# A nanobody against an HTH gntR-type domain protein

The surface this nanobody covers combines a loop, short stretches of strand with a turn between them, and the beginning of a helix. It offers hydrophobic side chains, exposed backbone and several charges. It belongs to an HTH gntR-type domain-containing protein from Microvirga aerophila, and the sequence may represent just one domain. Every structure and outcome here is a computed prediction, and none comes from an assay.

Target sequence: MINLPYTPHHLIPPEYVEAQRRLYEKFVLAGPHVIFTIPEVTAELGIPKHQVRFAFNYLHSHGLIMDDGKAGNAIAWRLKQ

Starting nanobody sequence: QVQLVESGGGLVQAEGSLRLSCLVSGDADLNNNPGWYRQAPGKQREFVARIGSRGRIDYADSVRGRFTISKDNSKKTLYLQMGSLQPEDTAVYYCRLLIGYAYWGQGTQVTVSS

Computed backbone of the complex, before any changes:
């Protein structure tokens, strides 16, 4: 289990915090050279799309992932080194 | 429909070379983060190499300097040139496109004997 490198806001529901943790773990285990998209992760993890989108936005706002171009119509995201 | 067909796998001696090809057919092109992954028996599928939409090329640390990914857009073909092959490179190699969702080929077996 890999924990978030920040303390989530206390008002964020537990399922959204867990989605962030799972997403972060996925990026870390894959390494900075692998990209992911919101649709791909939603389908793979079986988490509601709005939780997945929130998780991507939160990791991005904390400087942990970055935009690496396009993957079809979706943003390609990767772990920021 | 999008189809990915890998070819070029086989049996090769250690320190040898192979070139894998992935032919993309259907309504898709190689601007969708084409890449290679591999899966050895009993292990999780792992990243090998990718060409990003902005042209950035990334390699797994274990293959950097030995493998080269390239593409030919006119032939809709992705390549993986594998050099200095070692037994630990033995795996099924998969071509992948990421078009929002991931699309995978059937895989091609690479076996490196000592």
């Amino acid at each position: 289990m890999i924990n978030l490198p920040y303390t989530p806001h206390h008002l964020i529901p537990p399922e959204y915090v867990e989605a962030q943790r799972r997403l972060y773990e996925k990026f870390v285990l894959a390494g900075p050279h692998v990209i992911f998209t919101i649709p791909e992760v939603t389908a793979e993890l079986g988490i509601p799309k709005h939780q997945v989108r929130f998780a991507f936005n939160y990791l991005h706002s904390h400087g942990l992932i970055m935009d690496d171009g396009k993957a079809g119509n979706a943003i390609a995201w990767r772990l920021k080194q | 429909q999008v189809q990915l067909v890998e070819s070029g796998g086989g049996l090769v001696q250690a320190e040898g070379s192979l070139r894998l090809s992935c032919l993309v057919s259907g309504d898709a092109d190689l601007n969708n983060n084409p890449g290679w992954y591999r899966q050895a028996p009993g292990k999780q599928r792992e990243f090998v190499a990718r060409i990003g939409s902005r042209g950035r090329i990334d390699y797994a640390d274990s293959v950097r300097g030995r493998f080269t990914i390239s593409k030919d857009n006119s032939k809709k073909t992705l390549y993986l040139q594998m050099g200095s092959l070692q037994p630990e490179d033995t795996a099924v190699y998969y071509c992948r496109l990421l078009i929002g969702y991931a699309y995978w080929g059937q895989g091609t077996q690479v076996t490196v004997s000592s």

Numbering runs sequentially along each chain, with no antibody scheme. Each candidate makes replacements in the nanobody and is compared with the running best, which is initially the starting design. CDR1, CDR2 and CDR3 are the nanobody's three binding loops.

## The contacts around the target's I35 and K70

What happens with N32S/L98Y? The candidate is predicted to bind worse. In the starting design, N32 of CDR1 hydrogen-bonds to the backbone of target G72, while L98 of CDR3 nestles against target I35, T37, E40 and A71. Serine may be too short for the first job and tyrosine too bulky for the second. The candidate has no reliable modelled pose, so both ideas remain inferences.

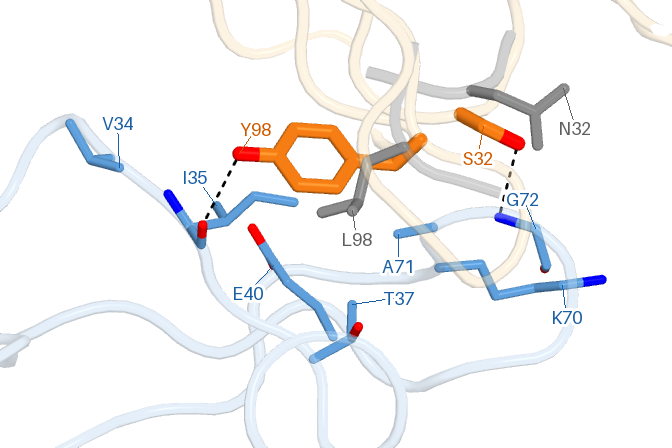
L98Y and N32S near target I35, T37, E40, A71 and G72, with old side chains gray, new ones orange and target residues blue, as in every close-up. In every panel, a dashed line is a polar contact in that particular model; the description keeps to bonds found in a majority of the models.

How does S53A/Y59H, a pair in CDR2, fare? It is expected to reduce affinity. Alanine lacks the hydroxyl that lets S53 hydrogen-bond to the backbone of target K70, and Y59 only grazes target H33. The missing hydroxyl is one possible cause, but the new complex is too uncertain to show which replacement matters.

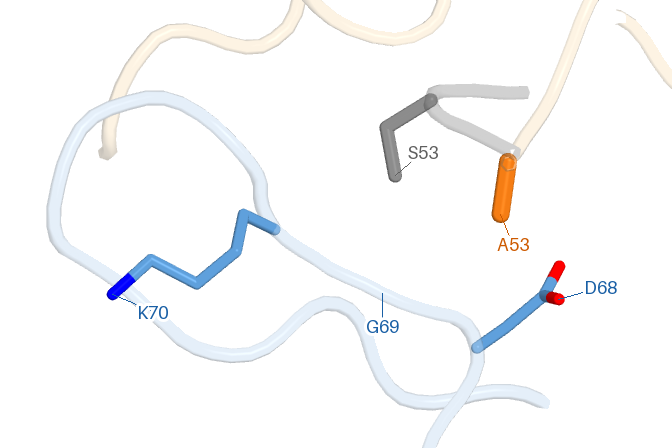
S53A beside target D68, G69 and K70.

What about R50T/L98R? This pair is predicted to be deleterious. R50 in CDR2 hydrogen-bonds to the backbone of target H33, lies against I35 and forms a salt bridge with D68. Threonine has neither the reach nor the charge to do all this. Arginine at 98 could in principle pair with target E40, but it also brings charge to a partly hydrophobic patch. No dependable pose is available to test either thought.

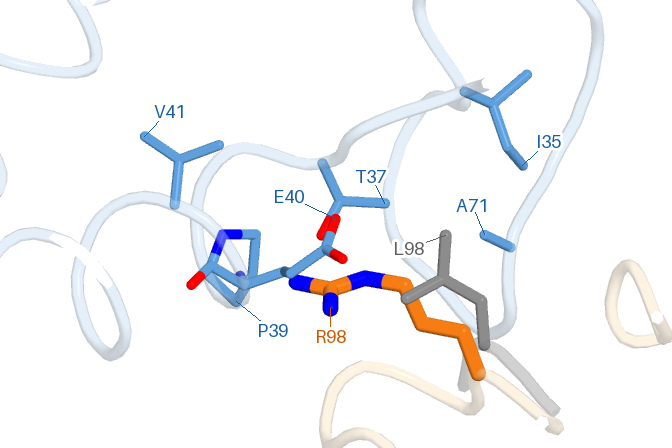
L98R, laid onto the earlier design's pose, among target I35, T37, P39, E40, V41 and A71.

Where does N32R/R50V lead? The candidate is predicted to bind far worse, and its placement on the target is unresolved. Valine at 50 keeps some hydrophobic surface but cannot supply arginine's salt bridge or side-chain hydrogen bond. At 32, a long, charged residue replaces the small amide that met target G72. Both candidates lacking R50 fall behind, which suggests it matters, though neither changes it alone.

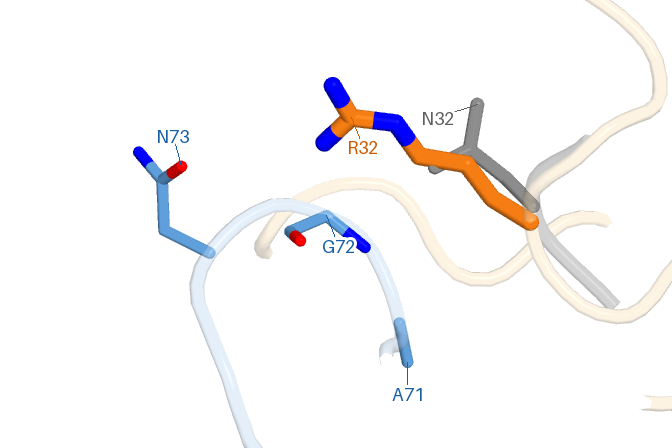
N32R, laid onto the earlier design's pose, beside target A71, G72 and N73.

What is the effect of S53Y/I99D? A large gain in affinity is predicted, and this candidate becomes the running best. Position 53 trades its hydrogen bond to target K70 for a ring resting on G69 and K70. Glycine has no side chain, so it leaves backbone open for a flat ring to cover. Position 99 in CDR3 only skims target A71 and G72, before and after.

The rest of the interface also shifts. Framework Y37 meets target V34, nanobody R96 bonds to the backbone of target I35, and L98 reaches target F36. Meanwhile, nanobody N32, R54 and D58 lose their polar links to target G72, D67 and H33, respectively. The gain cannot be assigned to either replacement alone.

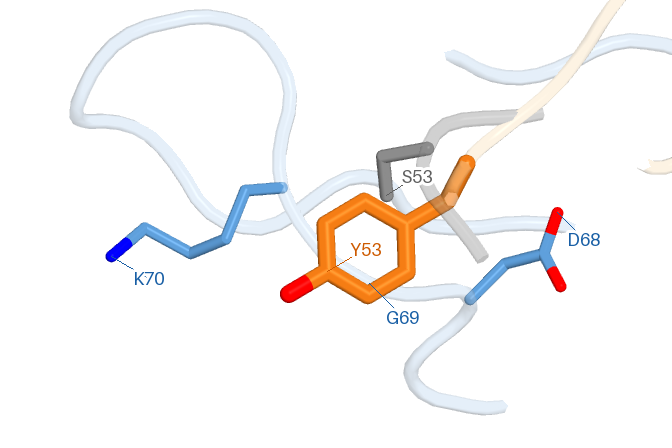
S53Y beside target D68, G69 and K70.

## CDR3 and the start of the target helix

What do the aromatic replacements D99Y/Y101W do? They are expected to reduce affinity sharply. D99 has little contact with the target, whereas Y101 lies against P39 and A43 in the target helix. Two larger side chains might crowd this area or change the shape of CDR3, but the modelled complex is too unsettled to say.

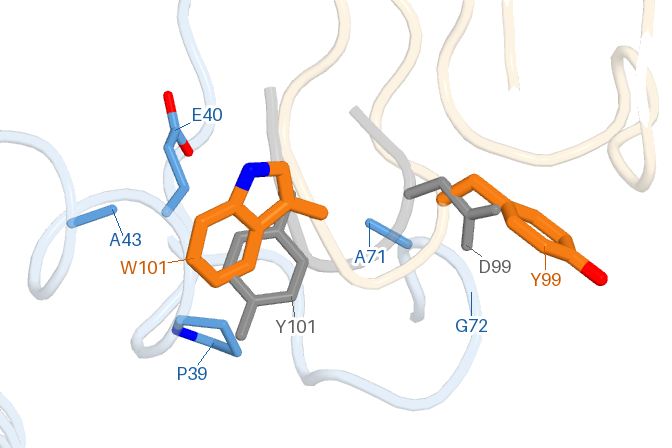
Y101W and D99Y near target P39, E40, A43, A71 and G72.

How does Y59F/L98Q compare? It is predicted to bind much worse. Position 59 still just brushes target H33. Glutamine at 98 hydrogen-bonds to target E40 and the backbone of I35, but of leucine's packing against I35, F36, T37, E40 and A71, it retains only I35. Nanobody R50 and R96 also lose their contacts with target I35. The likely lesson is that new hydrogen bonds need not repay the loss of a close hydrophobic fit.

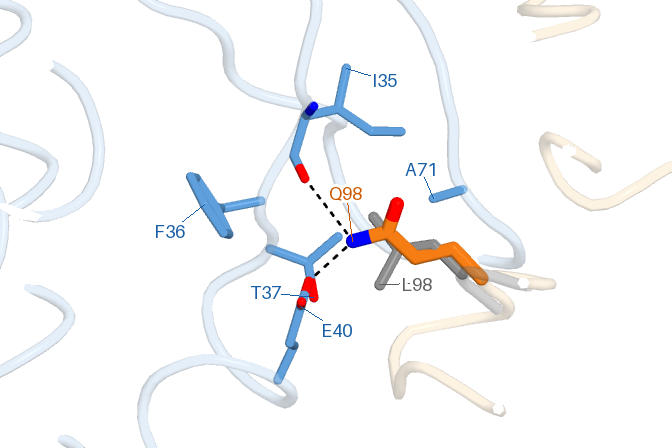
L98Q among target I35, F36, T37, E40 and A71.

What follows from G100N/A102S? The pair is expected to enhance affinity and is carried into the running best. G100 uses its backbone to bond with target T37, E40 and A71. Asparagine keeps the T37 and A71 bonds and gives up the one to E40, while touching P39 and bonding to the backbone of N73. At 102, alanine's simple contact with target E40 becomes hydrogen bonding from serine's backbone and hydroxyl, both good partners for a carboxylate.

Nanobody Y101 also shifts from target A43 to E40, and D58 regains its bond to target H33. Small polar side chains seem to suit this edge, though their separate contributions are unknown.

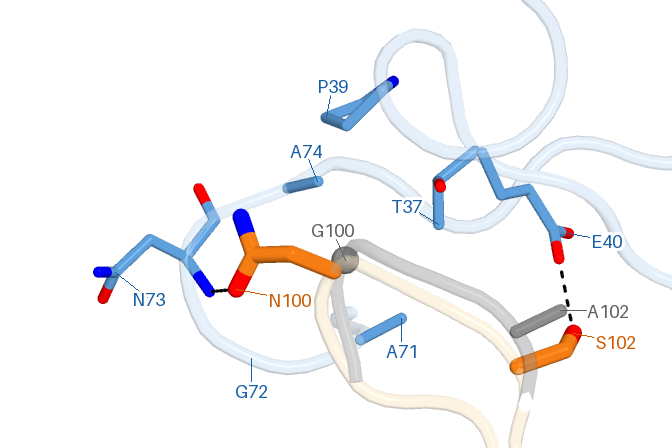
G100N and A102S near target T37, P39, E40, A71 and N73.

What if the side chains at two positions are exchanged, as in L98Y/Y101L? The exchange is predicted to be strongly deleterious, and it yields no trustworthy pose. In the running best, L98 sits among target I35, F36, T37 and A71, and Y101 covers P39 and E40. The composition is unchanged, so placement appears to matter, with a compact branched group suiting the first site and perhaps a flat ring the second.

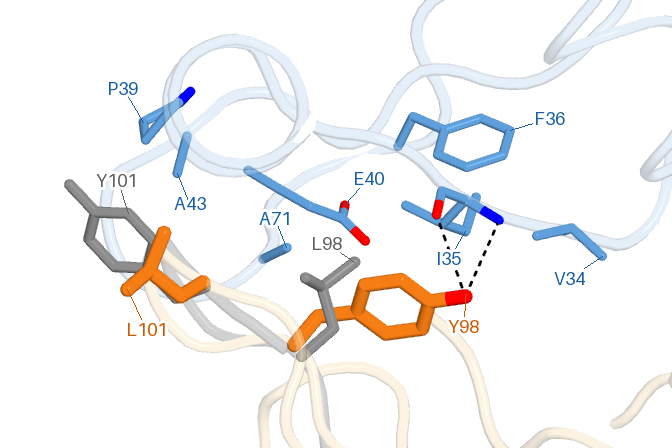
L98Y and Y101L near target I35, F36, P39, E40, A43 and A71.

How does N33H/N100G turn out? The candidate is predicted to bind worse. Histidine at nanobody position 33, in CDR1, preserves asparagine's contact with target I35 and its bond to the K70 backbone, and adds contact with A71 and A76. Glycine at 100 keeps the backbone bonds to target T37 and A71 but loses P39 and N73. Those losses may outweigh the added packing, although the histidine could carry a cost of its own.

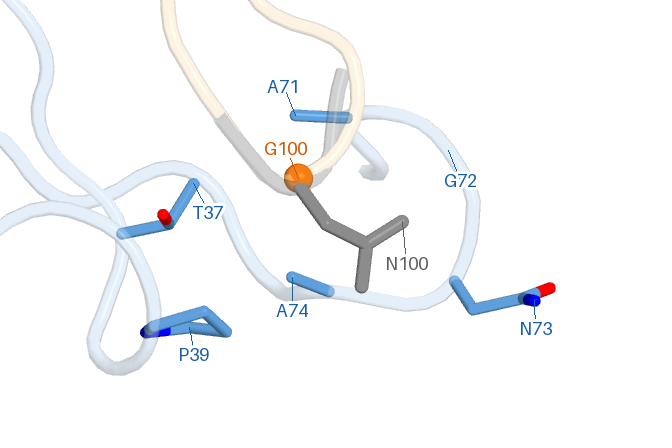
N100G near target T37, P39, A71 and N73.

## The polar contacts of CDR2 and CDR3

What comes of removing two charges with D58N/R96F? Predicted affinity drops steeply. D58 in CDR2 hydrogen-bonds to target H33, which asparagine hardly reaches. R96 in CDR3 bonds to the backbone of target I35 and forms a salt bridge with E40, whereas phenylalanine makes no lasting contact. A nonpolar ring can replace neither interaction, which plausibly explains part of the drop.

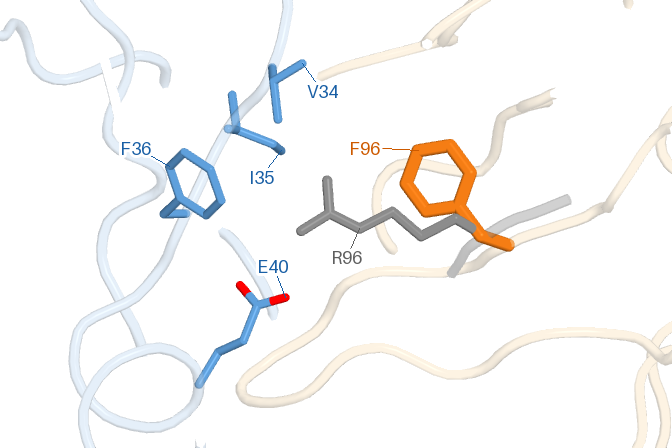
R96F near target V34, I35, F36 and E40.

What does Y53S/D99A change? It is predicted to be roughly neutral, and the running best stays. Serine gives up the ring's contact with target G69 and K70 and restores the bond to the K70 backbone. Alanine at 99 remains as peripheral as aspartate. Nanobody N100 gains a bond to the backbone of target A74, while R50 loses target I35 and D58 loses target H33. Neither Y53 nor D99 appears essential in this setting, which cautions against crediting the earlier gain simply to tyrosine's packing.

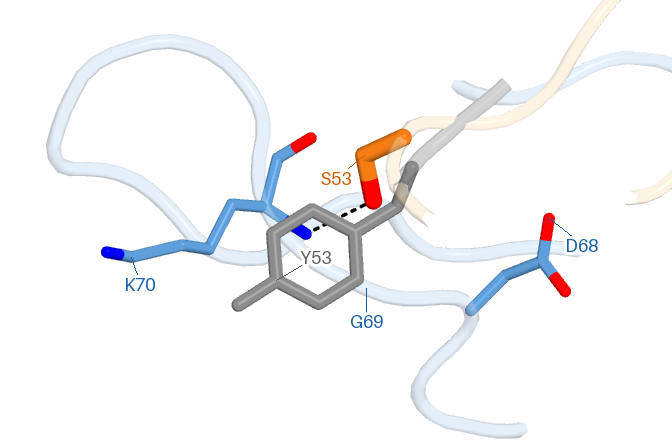
Y53S beside target D68, G69 and K70.

And Y53N/N100G? This candidate is predicted to bind far worse. Asparagine at 53 touches target G69 and bonds to the backbone of D68 and K70. Glycine at 100 again loses target P39 and N73, and nanobody D58 lets go of target H33. Both returns to glycine accompany a setback, which supports a role for N100, but the contacts do not clearly explain why this one is larger.

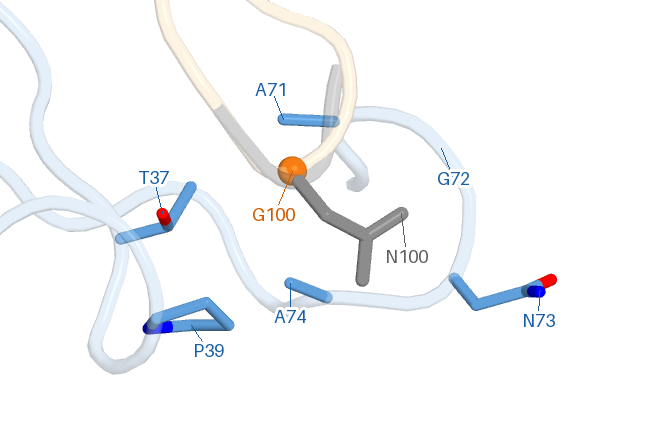
N100G beside target T37, P39, A71, G72 and N73.

What is the result of Y59D/L98Y? A large loss of affinity is expected, with no well-defined pose. Aspartate adds a charge where Y59 has only a glancing contact with target H33, and tyrosine displaces the leucine fitted against target I35, F36, T37 and A71. Tyrosine at 98 has now fared poorly with three different partners, making it the likelier cause.

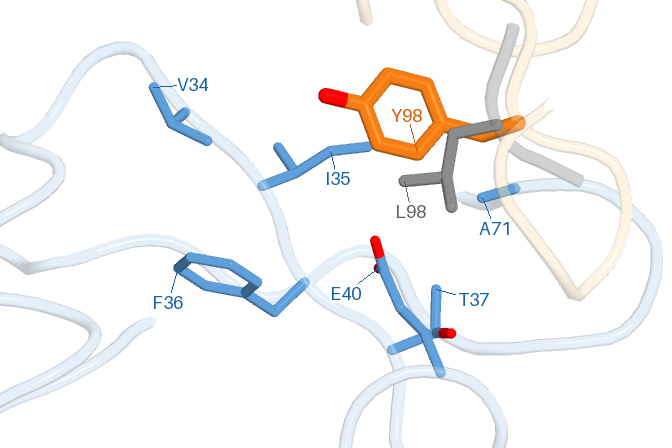
L98Y among target V34, I35, F36, T37, E40 and A71.

How does R96K/N100W fare? It is predicted to be highly deleterious. Lysine keeps the salt bridge with target E40 but loses the bond to the I35 backbone, which arginine's broader guanidinium group can make at the same time. Tryptophan at 100 retains the backbone bond to target T37 and lies on P39 and N73, but the hydrogen bonds to A71 and N73 disappear. Nanobody Y101 moves from target E40 to A43, and S102 presses closer to E40. Charge and bulk apparently do not substitute for the lost hydrogen bonds.

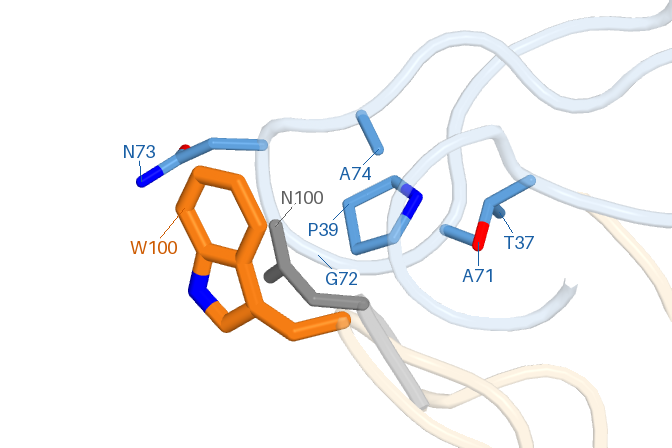
N100W near target T37, P39, A71 and N73.

## CDR1 and the rim of the interface

What happens with L30S/D58E? The candidate is predicted to bind better and takes over as the running best. Glutamate, one carbon longer than aspartate, keeps the bond to target H33 and reaches R78 for a salt bridge, although it also lies near the like charge of D68. Position 30 in CDR1 has no stable target contact in either form, yet its neighbours gain some: D29 meets target G72, and N31 meets K70 and A71. The salt bridge, a resettled CDR1 or both could be responsible.

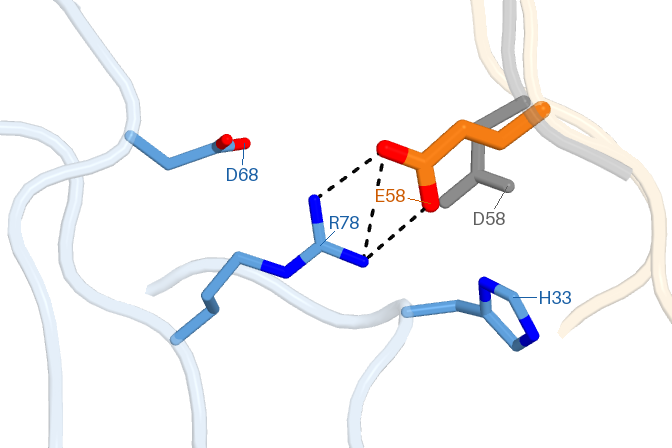
D58E with target H33, D68 and R78.

What does D29S/D99A do? Predicted binding is essentially unchanged, so the running best is kept. Serine at 29 loosens aspartate's contact with target G72, and position 99 stays at the fringe of target T37, A71 and G72. Neither acidic side chain seems to contribute much.

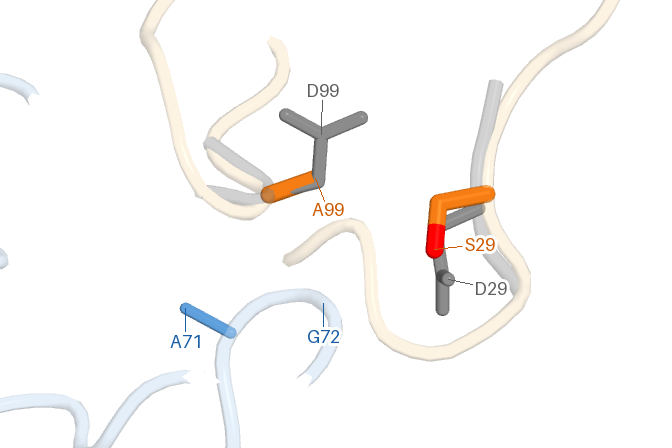
D99A and D29S near target A71 and G72.

## The whole interface

The overall best design carries L30S/S53Y/D58E/I99D/G100N/A102S. It is predicted to bind far better than the starting design, and its interface is modelled with confidence.

Final nanobody sequence: QVQLVESGGGLVQAEGSLRLSCLVSGDADSNNNPGWYRQAPGKQREFVARIGYRGRIEYADSVRGRFTISKDNSKKTLYLQMGSLQPEDTAVYYCRLLDNYSYWGQGTQVTVSS

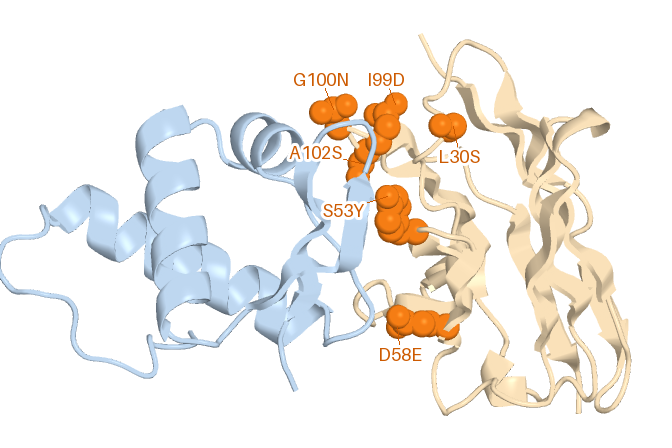
The whole final complex, with the target pale blue, the nanobody pale orange and side chains that differ from the start shown as orange spheres.

Because replacements come in pairs, the preferences at individual positions are inferences. At the centre, the predictions favor a compact hydrophobic side chain, L98, against target I35, F36, T37 and A71, with framework Y37 and F47 covering target V34 nearby. They favor arginine at 50 and 96, where each pairs with a target acid, D68 or E40, while also bonding to the target's backbone.

Along the helix and turn, the favored arrangement has N100 bonding to target T37 and N73, Y101 lying on P39 and E40, and S102 bonding to E40. On the other flank, it has E58 spanning target H33 and R78, tyrosine or serine at 53 beside target K70, and CDR1's N31 and N33 bonding to the backbone of target G72 and K70. Positions 29 and 99 appear to tolerate small, uncharged residues.

The predictions argue against tyrosine, arginine or glutamine at 98, against replacing either key arginine, and against glycine at 100 or added aromatic bulk at 99 to 101. They favor a close hydrophobic fit at the centre, surrounded by polar side chains of suitable length to reach the target's backbone and charges.